Heavy- and Light-Chain Variants of an Antibody Fv Against an HTH IS408-Type Domain-Containing Protein

The target is the HTH IS408-type domain-containing protein, a bacterial protein.

Target sequence: MAKKKKRTAMRKIREILRLHFDSKSSNRQIADALQMSKTNVYNSLSRFKESELTWPIPEDMPDTELQEGI

Starting antibody Fv, heavy and light chains, each numbered sequentially: VH: QVQLVQSGAEVKKPGASVKVSCKASGYTFTDRVISWVRQAPGQGLEWMGWINPLYGITSYNQKLQGRVTMTTDTSTSTAYMELRSLRSDDTAVYYCARNRGPSPFDLGYWGQGTLVTVSS VL: DIVMTQSPDSLAVSLGERATINCKSSQSLVRGSNGVNGLTWYQQKPGQPPKLLIYWASRRASGVPDRFSGSGSGTDFTLTISSLQAEDVAVYYCQSYRNYQSTFGQGTKLEIK

In silico complex, binder last:
């Protein structure tokens, strides 16, 4: 359950970032839209901010590279 | 096919300003940060700052604070770097560069450079 | 304010031999939850812009020959050219990035002995 949920959250990282940066959605709105916990949304955004990566993430960037940099 | 083409060389007097342009092509301009790096003759590289064209957010080298402004025009896919209150030690080749990936510091694509000469 | 110090300032290495260039930062460059290092290596030949070699301390950029490798973590980093070629004569720079600020090392000039 926890491992499968973490893999699903990683696949959704691009959507969390898009909703946050492009749609300017709140953490609650993102959590509702993606059927995730508010804590998971917050943690995902915090990890991205700490990585010093920039949005937008290139469409051709492999998810493995994104995961490594976060 | 990513290209960054910079404006031509400039000769300036101390106290003047210079504005160097960097026209980008071969990608969606707002997808990447544009950084500016300069190199005085016979010297090393100096990071000047970056601009995120999507948000207009900038980060400047603190040593240049108050003298540098970076802007973009998304309608022409062009970045600009303006350096004010020029001094003779601002004589350098000025480069624009684009990051390869999502990090603003992995500068994979570079313009040809613009020589700015500040003659005393 | 991060200070980047390269060593040596210059070196001469025979063709086919190993060249080693060191870079030291005044602060740890580890960042993110996976512990990547915000350290980049560039090659610059006379009259040309710099060329990206290595990012995140050890990841080789596309099109960079296998003889180039990066290693290190935290504050101490190394660029290694395993078998020097004539075309590798250049100045090499490391670059730090942390807190959206960047600093280059002073450069290391590499020559053929």

Every gain, loss or absence of change reported below is a computational estimate, not a measurement, and so is every structure.

1. The first edit is light Y100M, in CDR-L3. The parent sequence here is the starting antibody, and its placement on the target is not settled, so no contact can be assigned to Y100 with any assurance. With Y100M, the hold of the binder on the target is predicted to be about the same. The mutant has no dependable placement either, so the contacts offer no explanation. Methionine gives up the aromatic ring and hydroxyl of tyrosine but keeps a sizeable, largely hydrophobic side chain, which may be enough here. The parent sequence stays as it was.

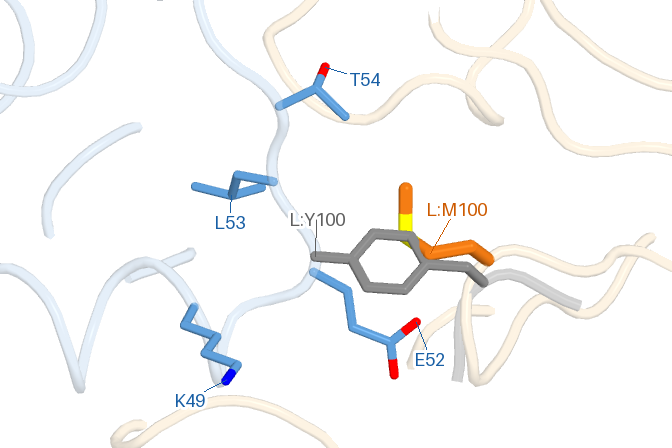
Close-up of light Y100M, with the old side chain in gray, the new one in orange and target residues K49, E52, L53 and T54 in blue. Here and below, any dashes link polar atoms that lie close in one sampled model; some don't hold up in repeat predictions, and the text doesn't count them.

2. Two edits are made together: heavy L54Y in CDR-H2 and light S33R in CDR-L1. The parent's placement is still unsettled, so the earlier roles of L54 and S33 are unknown. Binding strength for the double mutant is predicted to be higher than for the parent sequence. In the new model, heavy Y54 hydrogen-bonds to target D22 and lies against target W55 and P56, while light R33 forms a salt bridge with target E50 and also rests against target R47. An aromatic residue beside W55 and P56, and a positive charge beside an acid, are both plausible sources of the gain, but the pair cannot be separated. This mutant becomes the parent sequence.

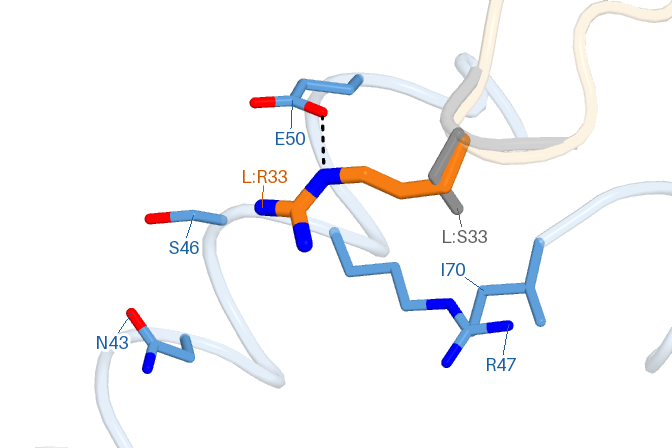
Close-up of light S33R, with target residues N43, S46, R47, E50 and I70.

3. Light R98H and light Y100S both fall in CDR-L3. In the parent sequence, R98 makes only slight contact with target E52, whereas Y100 lies against E52 and its side chain hydrogen-bonds to the backbone of target L53. The interaction between the target and this double mutant is predicted to suffer. Neither new residue has a reliably modelled contact. Serine is much smaller than tyrosine, and histidine carries less positive charge than arginine near an acidic residue, so either change could contribute; the result does not say which matters more. The parent sequence is retained.

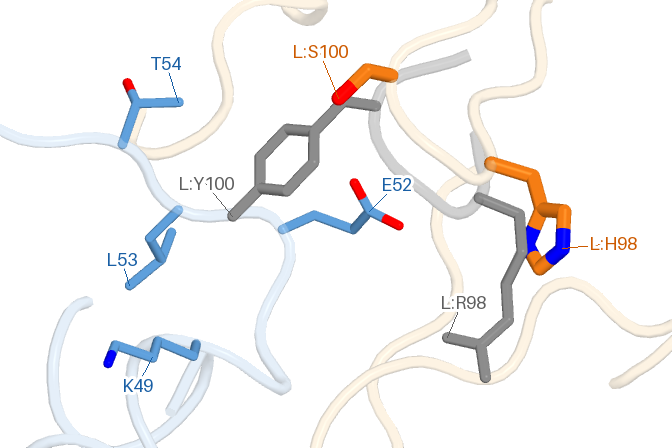
Close-up of light Y100S and light R98H, with target residues K49, E52, L53 and T54.

4. Light G32S is a single edit in CDR-L1. G32 has no side chain to offer, but its backbone hydrogen-bonds to the backbone of target E50. There is reason to expect, from the prediction, that G32S makes binding to the target weaker. The mutant has no dependable placement, and the backbone contact can no longer be assigned. Serine adds a side chain and narrows the backbone freedom that glycine allows, which may disturb this pairing. The parent sequence is unchanged.

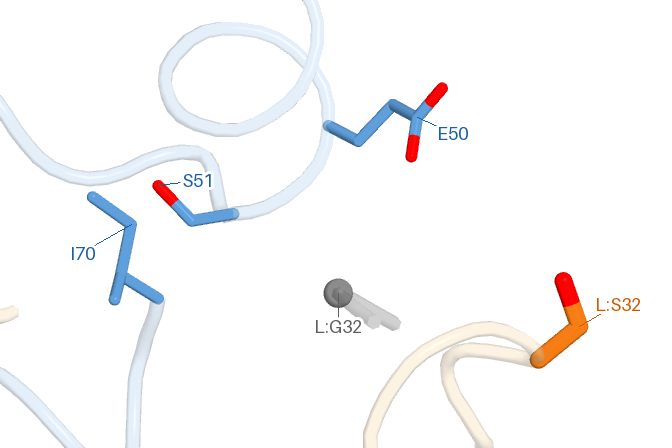
Close-up of light G32S, the variant laid onto the earlier design's pose, with target residues E50, S51 and I70.

5. Three edits are combined: heavy D31I in CDR-H1, light N34R in CDR-L1 and light R98Y in CDR-L3. In the parent sequence, heavy D31 lightly brushes target P56 and P58, the side chain of light N34 hydrogen-bonds to the backbone of target Q67 and E68, and light R98 sits at the margin of target E52. After the three edits, the affinity for the target is predicted to be lower. No contact of the new residues can be relied on. The loss may reflect replacing a compact polar asparagine with a long charged arginine, or removing positive charge near E52, but the edits cannot be told apart. The parent sequence is kept.

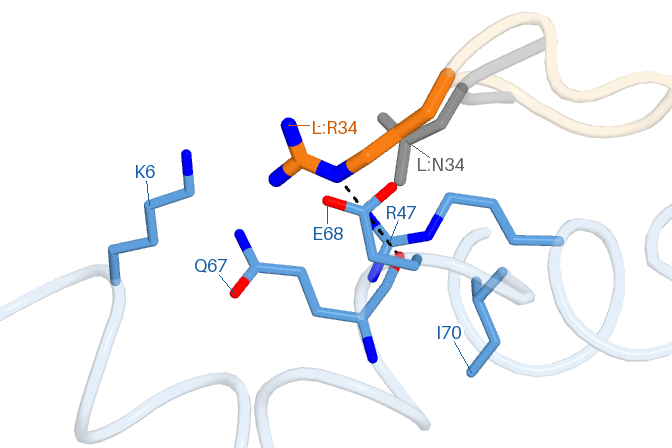
Close-up of light N34R, with target residues K6, R47, Q67, E68 and I70.

6. Heavy P104L changes a CDR-H3 proline that lies against target T54. Should P104L be made, recognition of the target will probably deteriorate, according to the prediction, though the call carries some doubt. Leucine still rests against T54, so the direct contact survives. Elsewhere, light R33 now comes near target R47, placing two positive charges close together. That may cost something, as may the loss of proline's rigidity, but the contacts give no clear explanation. The parent sequence is not replaced.

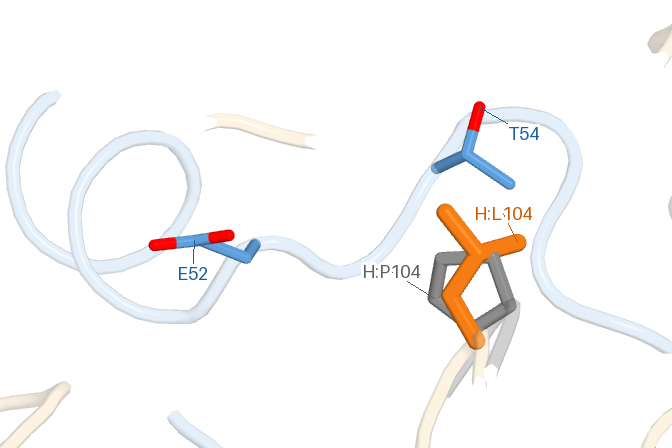
Close-up of heavy P104L, with target residues E52 and T54.

7. Heavy Y54W in CDR-H2 is paired with heavy G101I in CDR-H3. Y54 hydrogen-bonds to target D22 and lies against target W55 and P56; G101 only grazes target M61. With Y54W and G101I, the hold of the binder on the target is predicted to loosen. Neither new residue has a contact that can be trusted. Tryptophan keeps an aromatic character but is larger and lacks tyrosine's hydroxyl, while isoleucine puts a branched side chain where there was none. Either could be poorly accommodated, and the result does not isolate one. The parent sequence carries on.

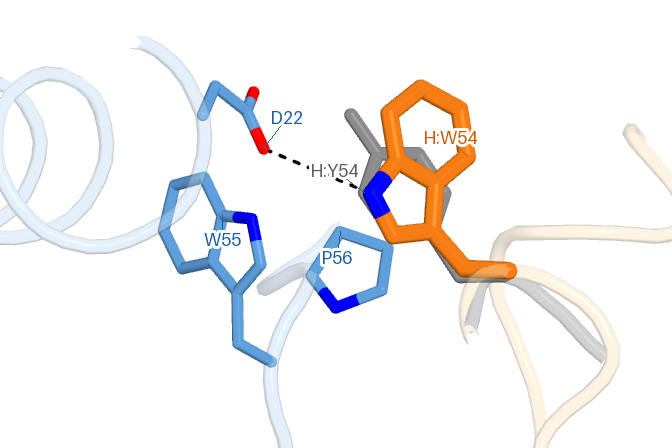
Close-up of heavy Y54W, with target residues D22, W55 and P56.

8. Light G32S returns, now accompanied by light Y100H. In the parent sequence, G32 makes its backbone-to-backbone hydrogen bond with target E50, and Y100 lies against target E52 while its side chain hydrogen-bonds to the backbone of target L53. Binding strength for this double mutant is predicted to be far lower than for the parent sequence. No placement is dependable. Since G32S alone already weakens predicted binding to this same parent, it probably accounts for part of the loss; the larger drop hints that histidine, smaller and more polar than tyrosine, adds to it. The parent sequence remains.

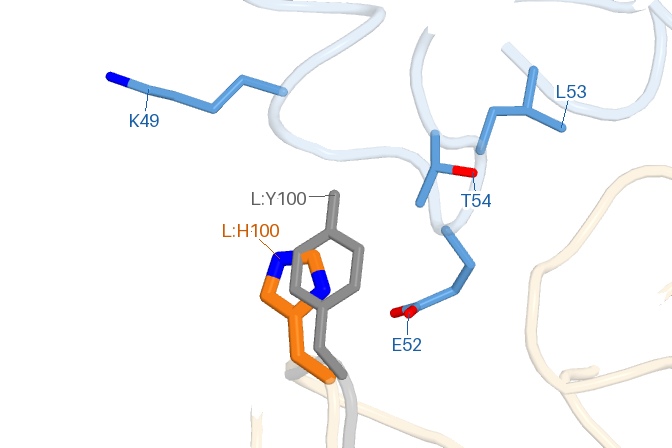
Close-up of light Y100H, with target residues K49, E52, L53 and T54.

9. Heavy P104S revisits the CDR-H3 proline that rests against target T54. The interaction between the target and the P104S mutant is predicted to suffer severely. The contact with T54 can no longer be placed with confidence. Serine is smaller and more polar than proline and does not stiffen the loop in the same way. Leucine, which keeps hydrophobic bulk, gives a less certain loss at this position, so bulk and rigidity may both count. The parent sequence stands.

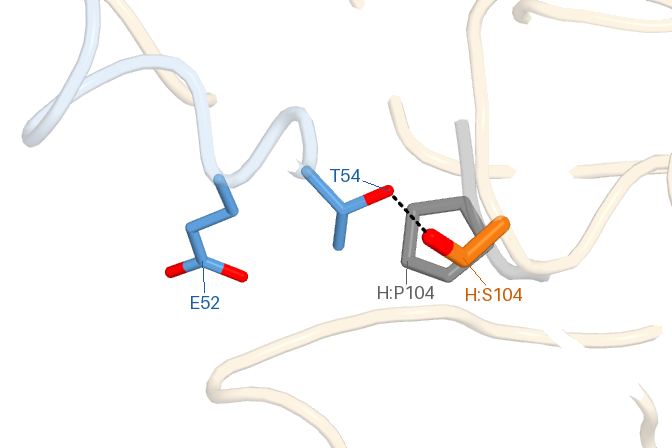
Close-up of heavy P104S, with target residues E52 and T54.

10. Heavy P102A alters another CDR-H3 proline, one that lies against target L53, M61 and E65. There is reason to expect, from the prediction, that P102A makes binding to the target stronger. Alanine keeps its contact with L53 and M61 but gives up the one with E65. The contact list alone therefore does not explain the gain. A smaller side chain may simply fit this hydrophobic patch with less crowding. The mutant becomes the parent sequence.

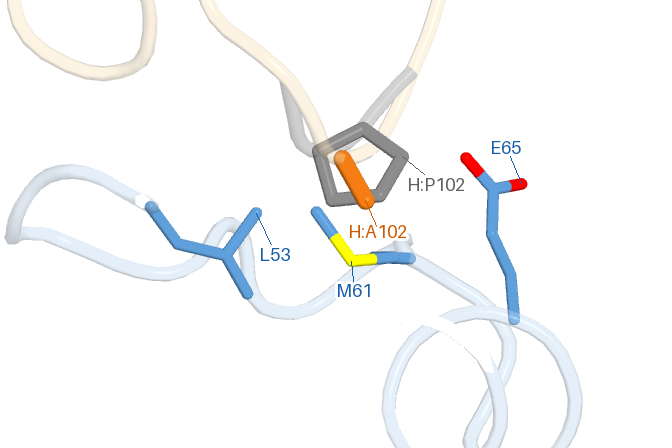
Close-up of heavy P102A, with target residues L53, M61 and E65.

11. Heavy Y55H changes the CDR-H2 residue next to Y54. In the parent sequence, Y55 lies against target F21 and W55. After Y55H, the affinity for the target is predicted to be higher. The new histidine has no lasting contact with the target, so the improvement is not explained by anything it touches. Histidine is smaller and more polar than tyrosine, which may suit a position at the edge of the contact better. This mutant is now the parent sequence.

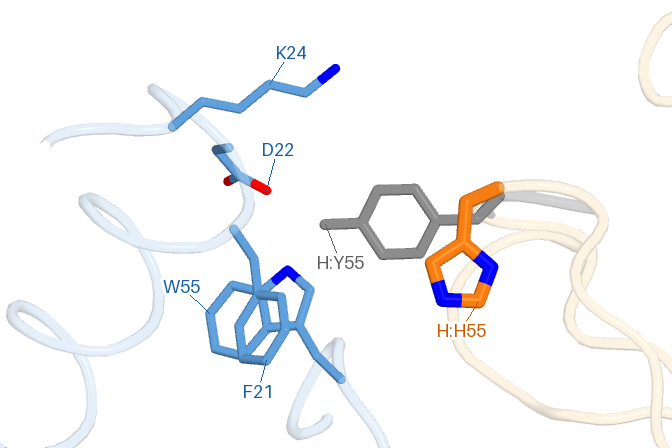
Close-up of heavy Y55H, with target residues F21, D22, K24 and W55.

12. Three edits come together: heavy G101S and heavy S103D in CDR-H3, and light R59N in CDR-L2. In the parent sequence, G101 grazes target P58 and E65, S103 grazes target L53, and light R59 forms a salt bridge with target E68. Should all three be made, recognition of the target is predicted to improve. S101 now lies against target M61 and hydrogen-bonds to E65, D103 still only grazes L53, and N59 trades the salt bridge for a hydrogen bond to E68. Elsewhere, heavy Y54 gains contact with target F21 and a hydrogen bond to the backbone of D22, and light R33 settles against E50; in exchange, R33 loses a backbone pairing with I70, and N34 loses its bond to the backbone of E68. The new polar contact from S101 is a plausible contributor, but no edit is isolated. This mutant becomes the parent sequence.

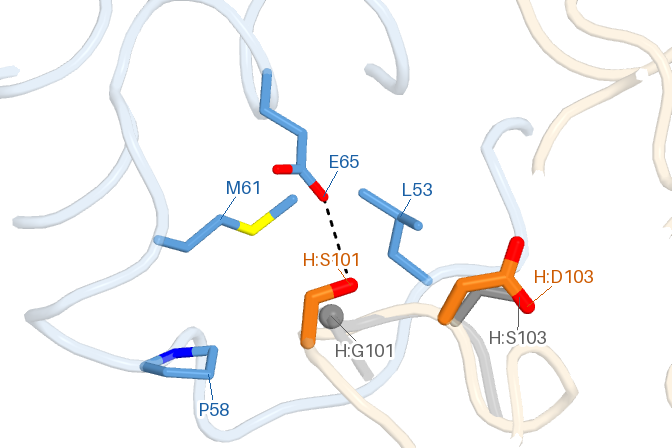
Close-up of heavy G101S and heavy S103D, with target residues L53, P58, M61 and E65.

13. Light G32S is made once more, this time alone in the new parent sequence, where G32 again pairs backbone to backbone with target E50. With G32S, the hold of the binder on the target is predicted to loosen greatly. S32 has no lasting contact with the target, and heavy Y54 loses both its contact with F21 and its hydrogen bond to the backbone of D22. The added side chain may be incompatible with the backbone pairing, in keeping with the earlier G32S mutants. The parent sequence stays in place.

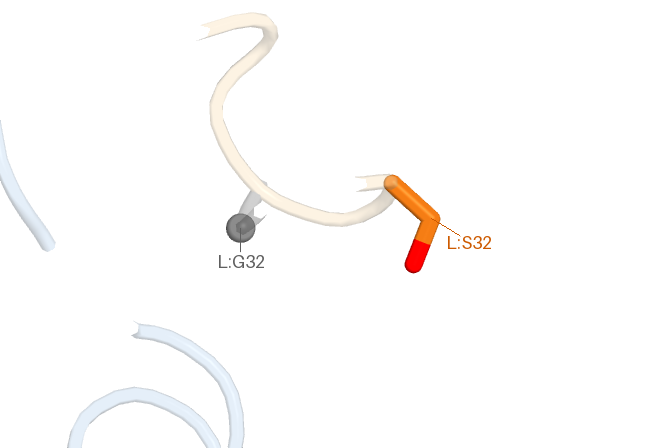
Close-up of light G32S, with the old binder laid onto the new pose and no target residue close enough to be drawn.

14. Three heavy-chain edits are combined: Y54I in CDR-H2, with S101I and P104N in CDR-H3. Y54 lies against target F21, W55 and P56 and hydrogen-bonds to D22 and to the backbone of F21 and D22; S101 lies against M61 and hydrogen-bonds to E65; P104 rests against T54. Binding strength for the triple mutant is predicted to be far lower than for the parent sequence. None of the new residues has a dependable contact. Isoleucine cannot supply the side-chain hydrogen bonds of tyrosine or serine, and asparagine is more polar than proline, so several losses may add up; their shares are unknown. The parent sequence is retained.

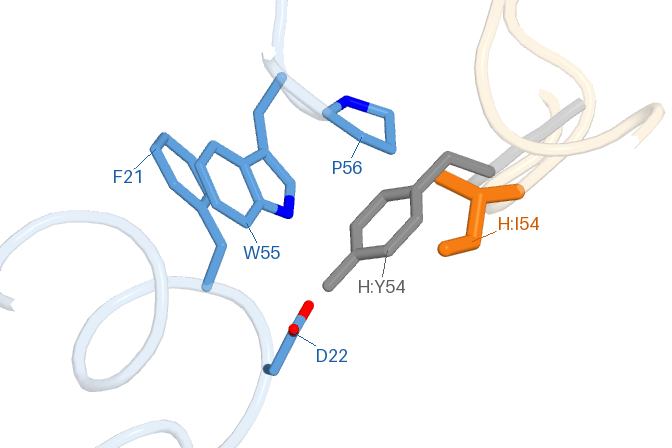
Close-up of heavy Y54I, the variant laid onto the earlier design's pose, with target residues F21, D22, W55 and P56.

15. Light Y100L is a single edit in CDR-L3, where Y100 lies against target E52. The interaction between the target and the Y100L mutant is predicted to be essentially unaffected. L100 only skims E52, and at a distance heavy S101 loses its contact with M61 and its hydrogen bond to E65. These losses would suggest a weaker design, so the contacts do not explain the level result. Leucine, like methionine in the first mutant, may retain enough hydrophobic bulk. The parent sequence does not change.

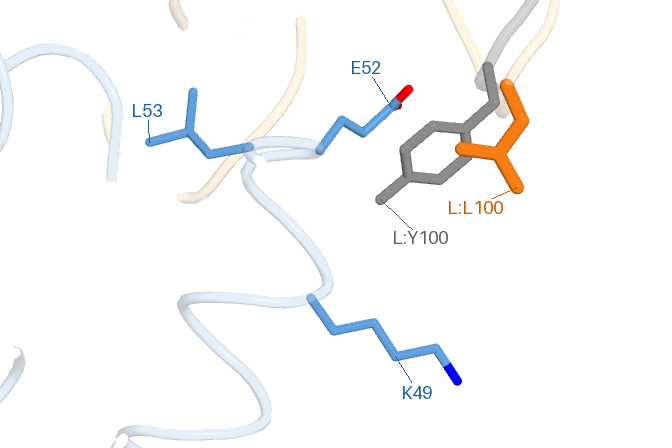
Close-up of light Y100L, with target residues K49, E52 and L53.

16. Heavy D106R in CDR-H3 is joined by light N59R in CDR-L2. D106 sits near target E65, negative beside negative, while N59 hydrogen-bonds to target E68. There is reason to expect, from the prediction, that the two edits make binding to the target weaker. Both arginines do form salt bridges, R106 with E65 and R59 with E68. However, heavy R100 loses its own salt bridge with E65, Y54 loses its hydrogen bond to the backbone of D22, and A102 shifts from M61 to I57. One arginine may merely displace another at E65, leaving little net benefit. The parent sequence is kept.

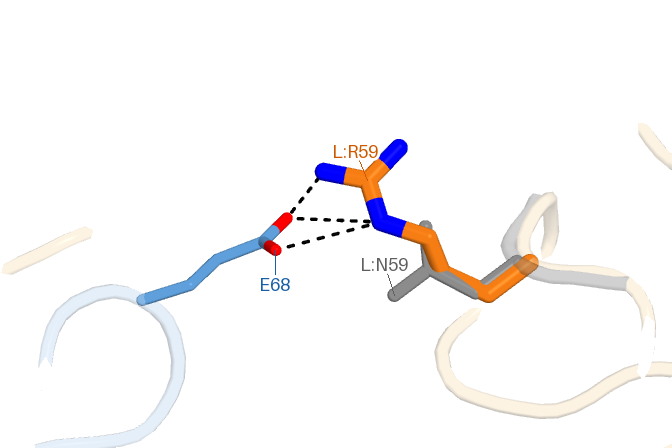
Close-up of light N59R, with target residue E68.

17. Light R31L in CDR-L1 is combined with light Y100L in CDR-L3. The side chain of R31 hydrogen-bonds to the backbone of target S51 and lies against E52, which Y100 also contacts. After both edits, the affinity for the target is predicted to be far lower. Neither leucine has a reliable contact. Because Y100L alone leaves predicted binding level in this same parent, the loss points to R31L, or to the two edits acting together. Leucine has neither the charge nor the hydrogen-bonding ability of arginine, a likely handicap beside an acidic residue. The parent sequence is not replaced.

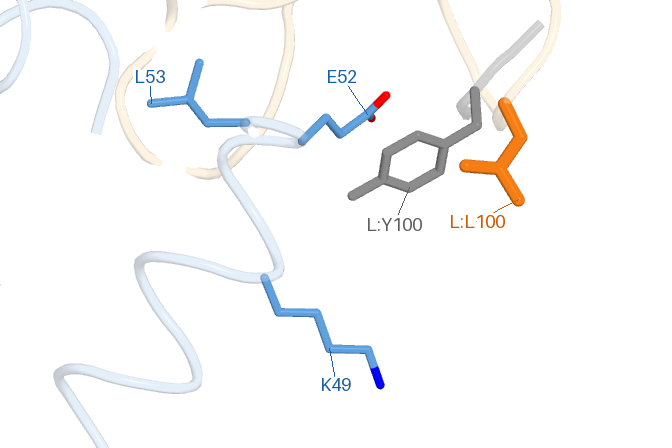
Close-up of light Y100L, the variant laid onto the earlier design's pose, with target residues K49, E52 and L53.

The best design overall is the mutant from paragraph 12, predicted to bind far better than the starting antibody, with moderate confidence in its modelled interface. It carries heavy L54Y, Y55H, G101S, P102A and S103D, and light S33R and R59N.

Final antibody Fv, heavy and light chains: VH: QVQLVQSGAEVKKPGASVKVSCKASGYTFTDRVISWVRQAPGQGLEWMGWINPYHGITSYNQKLQGRVTMTTDTSTSTAYMELRSLRSDDTAVYYCARNRSADPFDLGYWGQGTLVTVSS VL: DIVMTQSPDSLAVSLGERATINCKSSQSLVRGRNGVNGLTWYQQKPGQPPKLLIYWASNRASGVPDRFSGSGSGTDFTLTISSLQAEDVAVYYCQSYRNYQSTFGQGTKLEIK

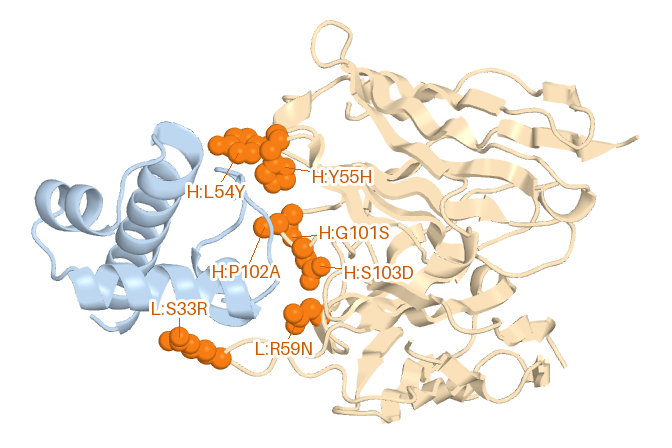
The whole final complex, with the target in pale blue, the binder in pale orange and the side chains that differ from the start as orange spheres.

The predictions favor a binder that matches two features of this target: a run of acidic residues (E50, E52, E65 and E68) and a hydrophobic stretch that includes L53, W55, P56 and M61. On the light chain, the clearest requirement is glycine at position 32, since serine weakens predicted binding each time it appears, twice as a single edit. Arginine at 31 and 33 suits the acids at E52 and E50, although 31 was changed only alongside Y100L, and 33 only alongside heavy L54Y. Arginine at 98 also faces E52, and its replacements accompany losses only in combined edits. Position 100 tolerates methionine or leucine; serine and histidine appear only in weaker pairs, so hydrophobic bulk looks sufficient. Asparagine at 34 and 59 offers compact polar contacts, with its value at both positions inferred from combined edits.

On the heavy chain, tyrosine at 54 combines an aromatic surface with hydrogen bonding near D22, and both tryptophan and isoleucine there coincide with losses, though never alone. Proline at 104 is better supported: serine is far worse by itself, and leucine is probably worse. A small alanine at 102 and histidine at 55 are each favored as single edits, for reasons the contacts do not settle. Serine at 101 is a reasonable choice, while isoleucine there appears only in weaker combinations. What to avoid, on these predictions, is any side chain at light 32, small polar replacements at heavy 104, and the loss of positive charge opposite the acidic residues. Extra arginines are no remedy in themselves: new salt bridges at E65 and E68 come with the loss of existing contacts and weaker predicted binding.